Target, a DUF3846 domain-containing protein from Cytophagales: MSKLIKAISIDPTKRTIEEVEIEANHLSALYKHIGCRTIDFVCRMPNGDALIVDDEALLTDPQPPAFKFAYFLHCIHGIALVVGSNSNGRTIEPKLTLQQVRNLTKFLGEIRTEPFMNVVSWE

Starting design, a 91-residue minibinder: GRRRVRLLIEIHARSRSEELTFEETIVVGGVEIEIIVIVGTLAREPEPVEVEILAPGVTVERETVEVVKVRRVGDLVRVDRVRILVDLVID

Here is the predicted structure of the unmutated complex.
């Protein structure tokens, strides 16, 4: 059994943000918590924190409820875990606090995210 | 006058469709530039991403296409994310 860490779970169905203890370096624990078969790390922050999300949420019909996390360009569908990383690439407790995550999160309900193109130009 | 413009085009193509077409028109310095991108999202091998830049007096100097993420499903490949950097000259 790998080491439990204290992570922060964002559940847009329940509209909750809570600390959880989870074997975050063990894929099956992540799959079970998020309810998925494939994960991705998104929203990598300068402090080393990131979000673990369902990599296939957008392909699900219907798509699960979503939330907006500040500093990330796209909304996120489904349960996500806020975690940190160390210099060795291991998942550790996040540096963000529970209140910081609550301040950064806006629940969006049952929206649909479609494929899109974004263009930025400059001279 | 002659102006240099850089475009960063990001495509989020997660879809069950086999092919997606994205169209956007932008205005830079009073010039309308039509951007058309075609992405094959389900293929046996990664397909080339096709990019068209249409505008009078615009020359494409450089175009760099990066397929940022793919997902393999059996023998098929889904293109999830593409980044395209385009260097233009507007006459």
């Amino acid at each position: 059994m790998s080491k439990l860490i204290k992570a922060i779970s964002i559940d847009p169905t329940k509209r909750t943000i809570e600390e959880v203890e989870i074997e975050a370096n063990h894929l099956s624990a992540l799959y079970k918590h998020i309810g998925c078969r494939t994960i991705d790390f998104v929203c990598r922050m300068p402090n080393g924190d990131a979000l673990i999300v369902d990599d296939e949420a957008l392909l699900t019909d219907p798509q699960p409820p979503a939330f907006k996390f500040a500093y990330f360009l796209h909304c996120i569908h489904g349960i996500a875990l806020v975690v940190g990383s160390n210099s060795n690439g291991r998942t550790i407790e996040p540096k963000l606090t529970l209140q910081q995550v609550r301040n950064l999160t806006k629940f969006l309900g049952e929206i649909r995210t479609e494929p899109f193109m974004n263009v930025v130009s400059w001279e | 006058g002659r102006r240099r413009v850089r475009l960063l085009i990001e495509i989020h193509a997660r879809s069950r469709s086999e092919e997606l077409t994205f169209e956007e028109t932008i205005v830079v310095g009073g010039v309308e530039i039509e951007i058309i991108v075609i992405v094959g999202t389900l293929a046996r091998e990664p397909e080339p991403v096709e990019v068209e830049i249409l505008a009078p007096g615009v020359t494409v100097e450089r175009e760099t296409v990066e397929v940022v993420k793919v997902r393999r499903v059996g023998d098929l490949v889904r293109v999830d994310r593409v980044r395209i950097l385009v260097d233009l000259v507007i006459d």

The binder's first strand pairs with a target strand running from Phe116 to Trp122. Elsewhere in the site, the target presents acidic Asp40 and Asp55, along with Leu58, Leu59 and His74. Every structure and binding outcome here is computed, and none is measured. Swaps are always in the binder, and each mutant is built on the running best, initially the starting design.

In the binder's first strand, Arg4 grazes the target's tail, Arg6 and Leu8 pair with its backbone and rest on its Trp122, and Ile9 meets its Met117 and Val119. How should the mutant R4N, R6M, L8K, I9W rank? Far below the start, by prediction. No reliable bound structure emerges. Tryptophan may be too bulky at position 9, but any of the swaps could contribute.

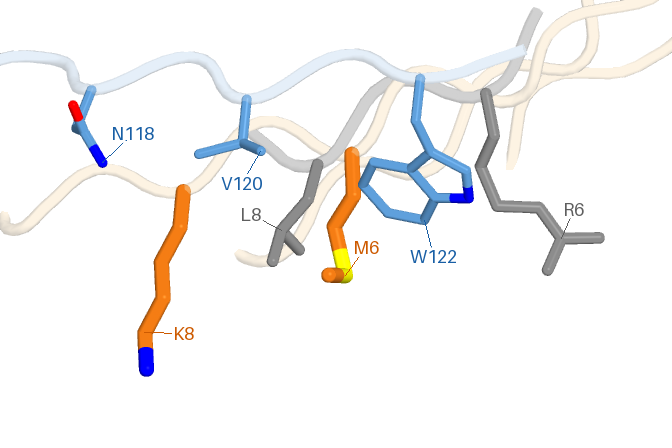
L8K and R6M laid onto the earlier pose, with old side chains gray, new ones orange, and target Asn118, Val120 and Trp122 blue. In every panel, a dashed line is a polar contact in that particular model; some don't hold up in repeat predictions, and the text doesn't count them.

Would V5I, E24Q, G40P and D91N be a step backward, given that binder Val5 touches target Glu123, second-strand Glu24 touches target Val119, and the other two make no lasting contact? No, a predicted step forward, and this mutant becomes the running best. Gln24 keeps the Val119 contact and hydrogen-bonds to the backbone of target Met117, while packing on Glu123 fades. The new bond may help, though no swap is tested alone.

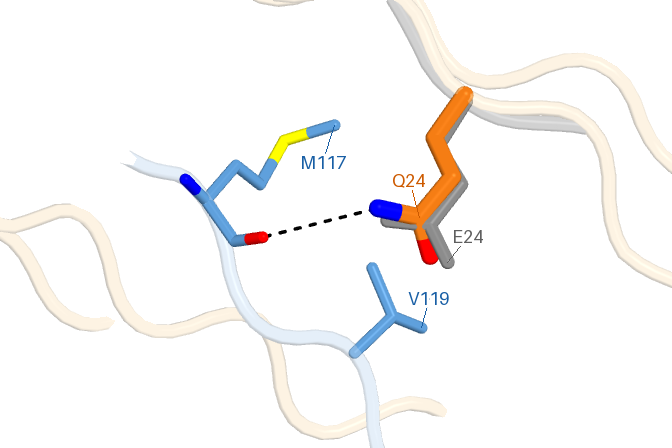
E24Q beside target Met117 and Val119.

Binder Phe22, in the second strand, lies against target Pro115, Phe116 and Met117, while Arg4 is peripheral. Do R4V and F22N weaken or strengthen binding? They weaken it in the model. Val4 stays peripheral and Asn22 retains only Met117, suggesting that a small polar group cannot replace the ring on this nonpolar surface.

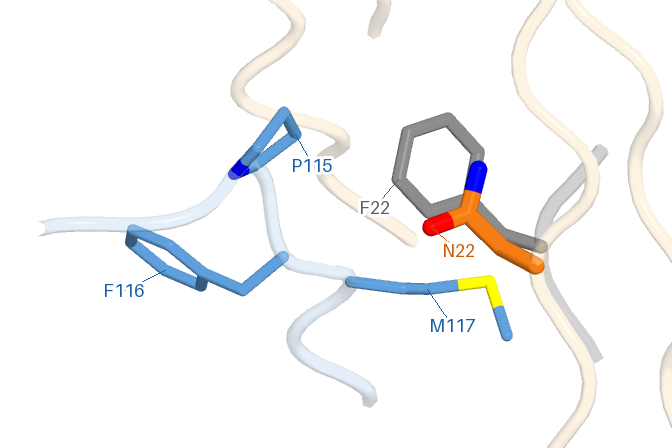
F22N beside target Pro115, Phe116 and Met117.

What happens if R4K, at the fringe, accompanies I11R, which replaces a first-strand isoleucine resting on target Met117? Predicted binding drops sharply, and the binder cannot be placed with confidence. R4K is conservative, so the likelier cause is a charge forced into the hydrophobic cluster around Met117.

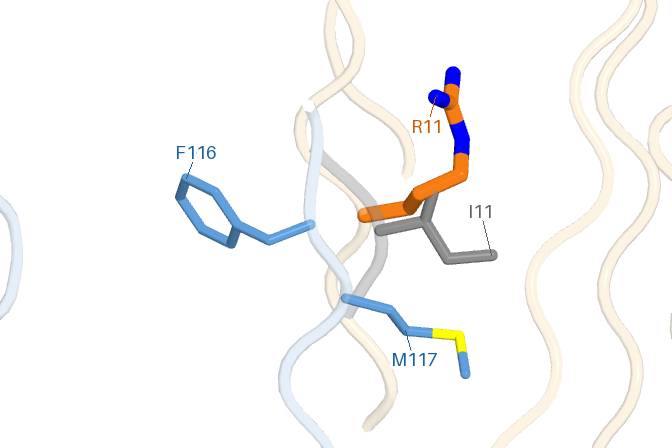
I11R beside target Phe116 and Met117.

Binder His12 pairs with and leans on target Phe116, while fifth-strand Arg71 hydrogen-bonds to target Thr38 and forms a salt bridge with Asp55. Where does the H12N, R71K mutant land? On par in predicted binding, so it is not kept. Asn12 preserves the Phe116 contacts, as backbone pairing needs no particular side chain. Lys71 loses both bonds, at surprisingly little cost.

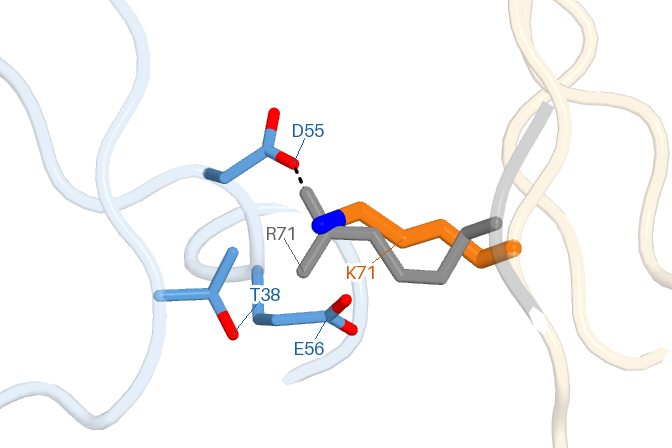
R71K beside target Thr38, Asp55 and Glu56.

Binder Leu8 and Phe22 sit against the target strand, whereas Ala13 and Glu23 only brush target Pro115 and Met117, respectively. How should L8R, A13Y, F22L and E23L together rank? Far below the running best in the prediction, with no dependable complex. Poorer nonpolar packing at positions 8 and 22 is plausible, but there are no contacts to check.

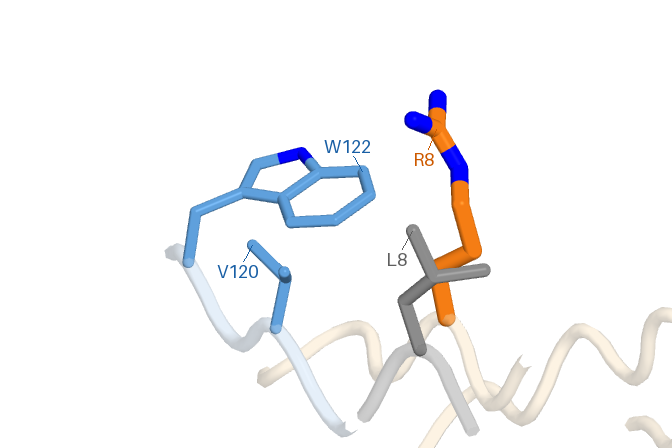
L8R beside target Val120 and Trp122.

In the binder's loops, Arg16 hydrogen-bonds to the backbone of target Leu59, and Gly29 skims target Glu123. Would R16I and G29N, with the peripheral R4M, be a setback? No, predicted binding stands still, and the running best is unchanged. Ile16 gives up its hydrogen bond while Asn29 gains one to Glu123, so the effects may cancel.

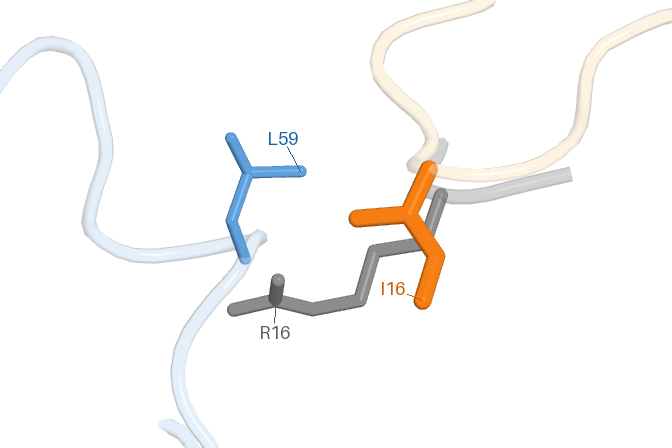
R16I beside target Leu59.

Do S17R and L42Y, at two loop positions without lasting target contact, weaken or strengthen binding? They strengthen it as modelled, and both are carried forward. Arg17 lightly touches target Glu114 and Pro115, Tyr42 grazes target Leu59, and binder Lys69 loses its bridge to target Asp55. These contacts do not explain the gain.

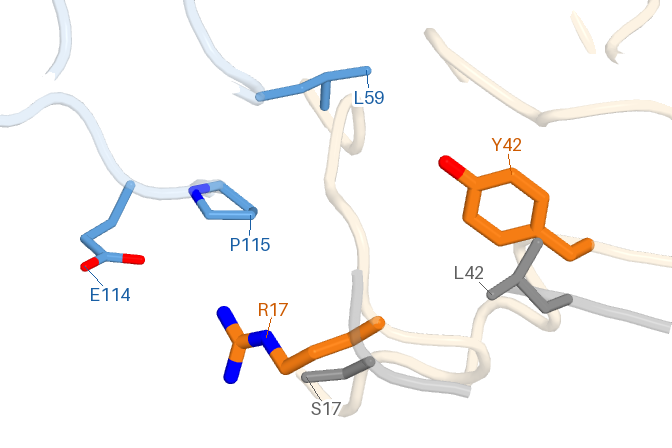
S17R and L42Y beside target Leu59, Glu114 and Pro115.

Binder Arg71 now bridges target Asp40 and Asp55 and bonds to the Ile39 backbone, while loop residue Ser15 brushes target Leu59 and Pro115. What happens with S15M and R71Y? Computed binding falls steeply. Both new side chains settle on target Glu56 and Leu59, and binder Arg14 also loses its salt bridges. Added packing apparently cannot repay the lost charge pairing, and the lysine tolerated earlier at least kept position 71 positive.

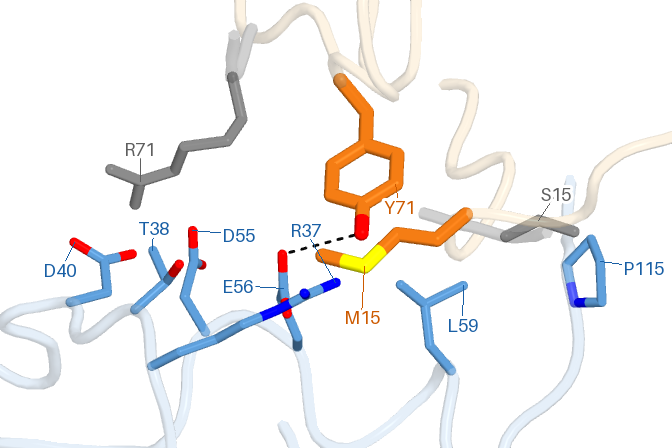
R71Y and S15M beside target Asp40, Asp55, Glu56 and Leu59.

Binder Arg3, Lys69 and Arg78 form salt bridges with target Glu123, Asp40 and Asp55, respectively. Where does the R3S, K69I, R78E mutant land? Far below the running best, by prediction. Those bridges vanish, as does the one from binder Arg14 to Asp40. Removing positive charges and adding a negative one probably suits this acidic surface poorly.

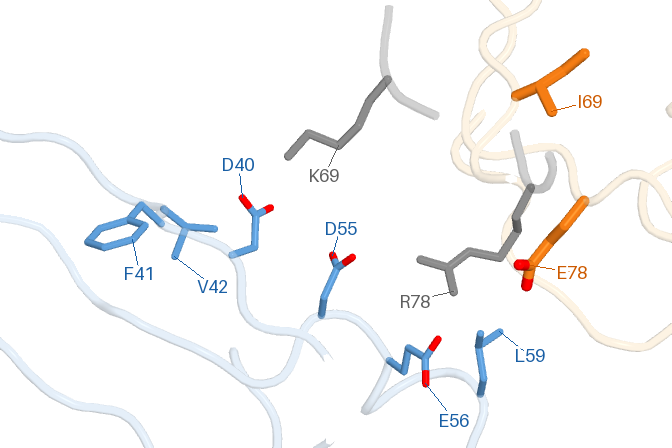
R78E and K69I beside target Asp40, Asp55 and Leu59.

Binder Arg16 bonds to and rests on target Leu59, which binder Tyr42 just reaches. How should the R16S, Y42G mutant rank? Far lower in predicted binding. Both positions let go, and binder Arg71 and Arg78 lose salt bridges, although others form. Since Ile16 was tolerated without the hydrogen bond, the cause may be lost bulk or looser loops.

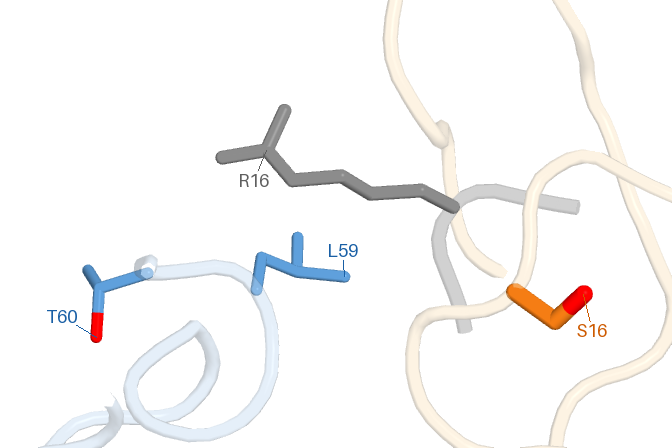
R16S beside target Leu59 and Thr60.

Would I5F, R6F and F22Y be a step backward, where Ile5 meets target Glu123, Arg6 meets target Trp122, and Phe22 covers target Pro115 through Met117? Yes, modelled binding worsens greatly. The new rings keep those contacts, so the reason is unclear. Among shifts elsewhere, binder Gln24 leaves target Val119, and binder Arg71 releases target Ile39 and Asp40.

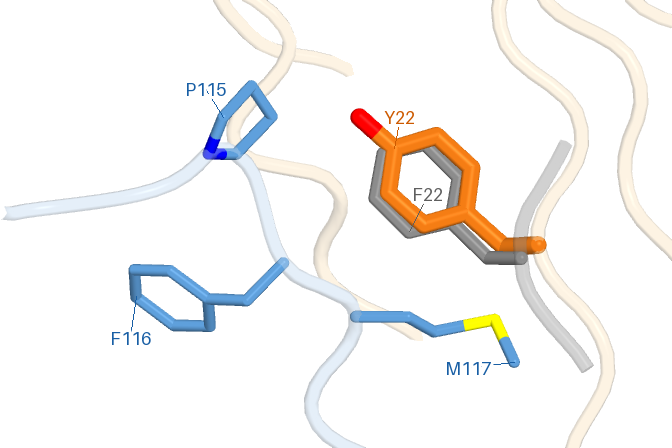
F22Y beside target Pro115, Phe116 and Met117.

Binder His12 lies against target His74 and Phe116, Ile26 rests on target Val119, and loop residue Asp75 has no stable partner on the target. Do H12F, I26V and D75G weaken or strengthen binding? They are predicted to strengthen it, giving a new running best. Phe12 keeps the histidine's contacts and adds target Leu73, while Val26 still meets Val119. A more hydrophobic ring may suit this patch, though its effect is not isolated.

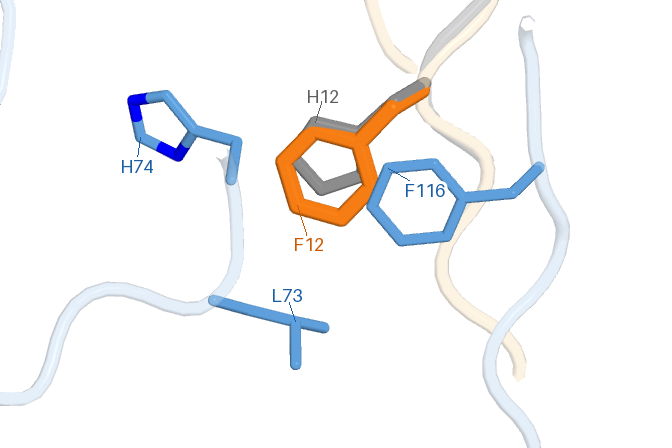
H12F beside target Leu73, His74 and Phe116.

What happens with E10Q and V26K, given that Glu10 pairs with the backbone of target Asn118 and Val26 touches target Val119? Expected binding decreases greatly, and no convincing complex forms. Glutamine should still allow backbone pairing, so suspicion falls on the charged lysine facing a nonpolar valine.

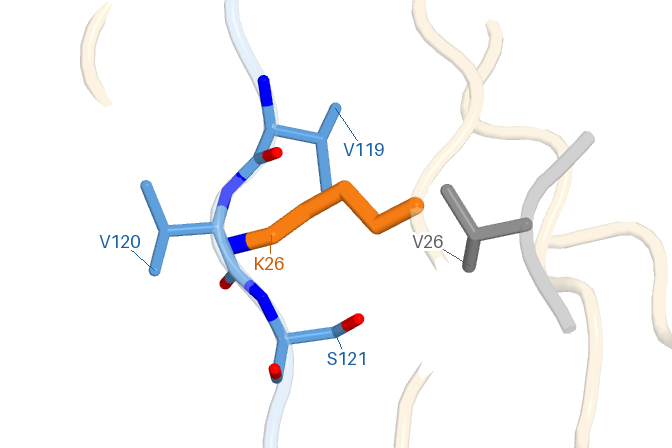
V26K laid onto the earlier pose, beside target Val119, Val120 and Ser121.

From a binder loop, Arg14 bridges target Asp40 and Asp55 and leans on Leu58. Its neighbour Ser15 makes only glancing contact, and Phe22 covers the start of the target strand. Where does the R14I, S15F, F22K mutant land? Far below the running best in the model. Phe15 reaches Leu58 and Lys22 keeps its packing, but Ile14 makes no bridges and binder Arg16 leaves target Leu59. Those losses probably contribute.

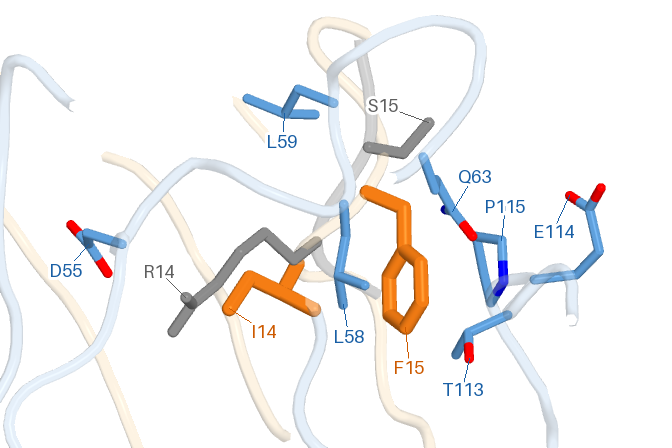
R14I and S15F beside target Asp55, Leu58 and Leu59.

How should F12H, R14A and F22L rank, replacing the ring on target Leu73, the arginine at the target's aspartates and the ring on target Pro115? Far lower, by prediction, with no trustworthy placement. His12 served in earlier designs, so the missing charge or smaller side chain at position 22 seems more likely to explain so large a loss.

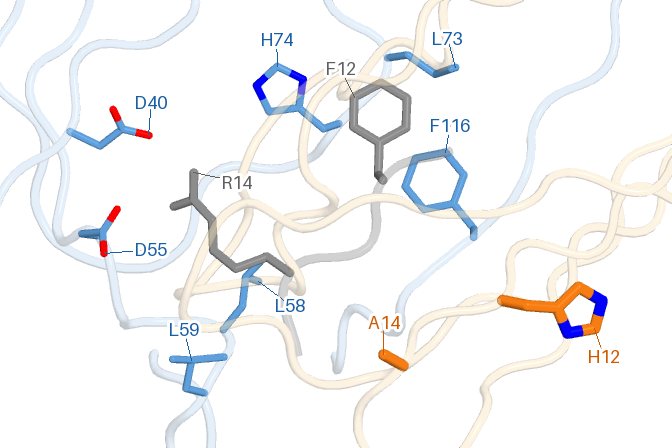
F12H and R14A laid onto the earlier pose, beside target Asp40, Asp55, Leu73 and Phe116.

Binder Glu10 pairs with target Asn118, Arg14 holds the target's aspartates, and Gln24 and Val26 touch target Val119. Would E10W, R14F, Q24W and V26D be a step backward? Yes, predicted binding is much worse. Trp10 keeps the pairing, and Phe14 and Trp24 find extra packing, but position 14 loses its bridges and Asp26 disengages. Aromatic bulk seems a poor substitute for matching the target's chemistry.

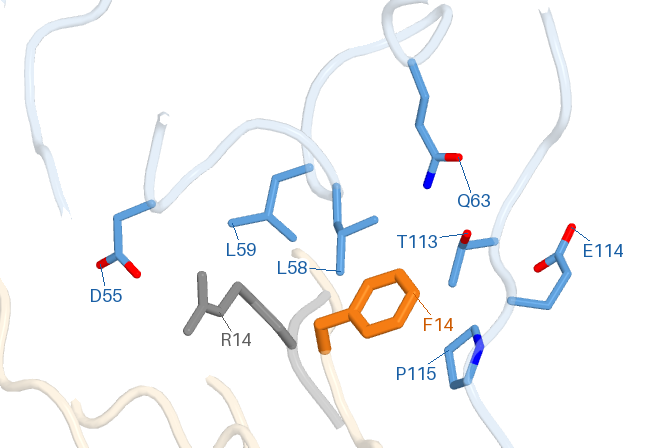
R14F beside target Asp55, Leu58, Thr113, Glu114 and Pro115.

The best design overall carries V5I, H12F, S17R, E24Q, I26V, G40P, L42Y, D75G and D91N. It is predicted to bind far better than the start, with a confidently modelled interface.

Its sequence: GRRRIRLLIEIFARSRREELTFEQTVVVGGVEIEIIVIVPTYAREPEPVEVEILAPGVTVERETVEVVKVRRVGGLVRVDRVRILVDLVIN

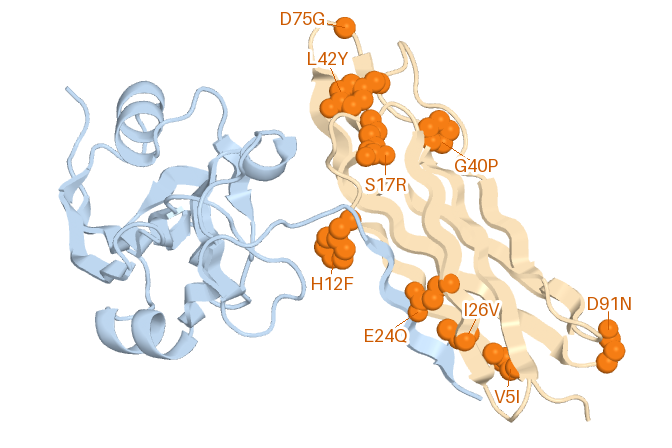
The final complex, with the target pale blue, the binder pale orange, and side chains that differ from the start as orange spheres.

The predictions favor a binder that pairs its backbone at positions 6, 8, 10 and 12 with target Trp122, Val120, Asn118 and Phe116. Nonpolar side chains back this up: binder Ile9, Ile11, Val26, Ile35 and Val37 gather around target Met117 and Val119, and Phe22 covers target Pro115 through Met117. Phenylalanine at 12 and glutamine at 24 belong to improved mutants, though each arrives with other swaps.

Opposite target Asp40 and Asp55, the predictions favor positive charge from binder Arg14, Lys69, Arg71 and Arg78, with Arg16 and Tyr42 near target Leu59. They disfavor mutants that trade those charges for nonpolar or aromatic groups, put charge at positions 11 or 26, shrink 16 and 42 together, or replace Phe22. Because every mutant combines swaps, the overall pattern is firmer than the case for any single residue.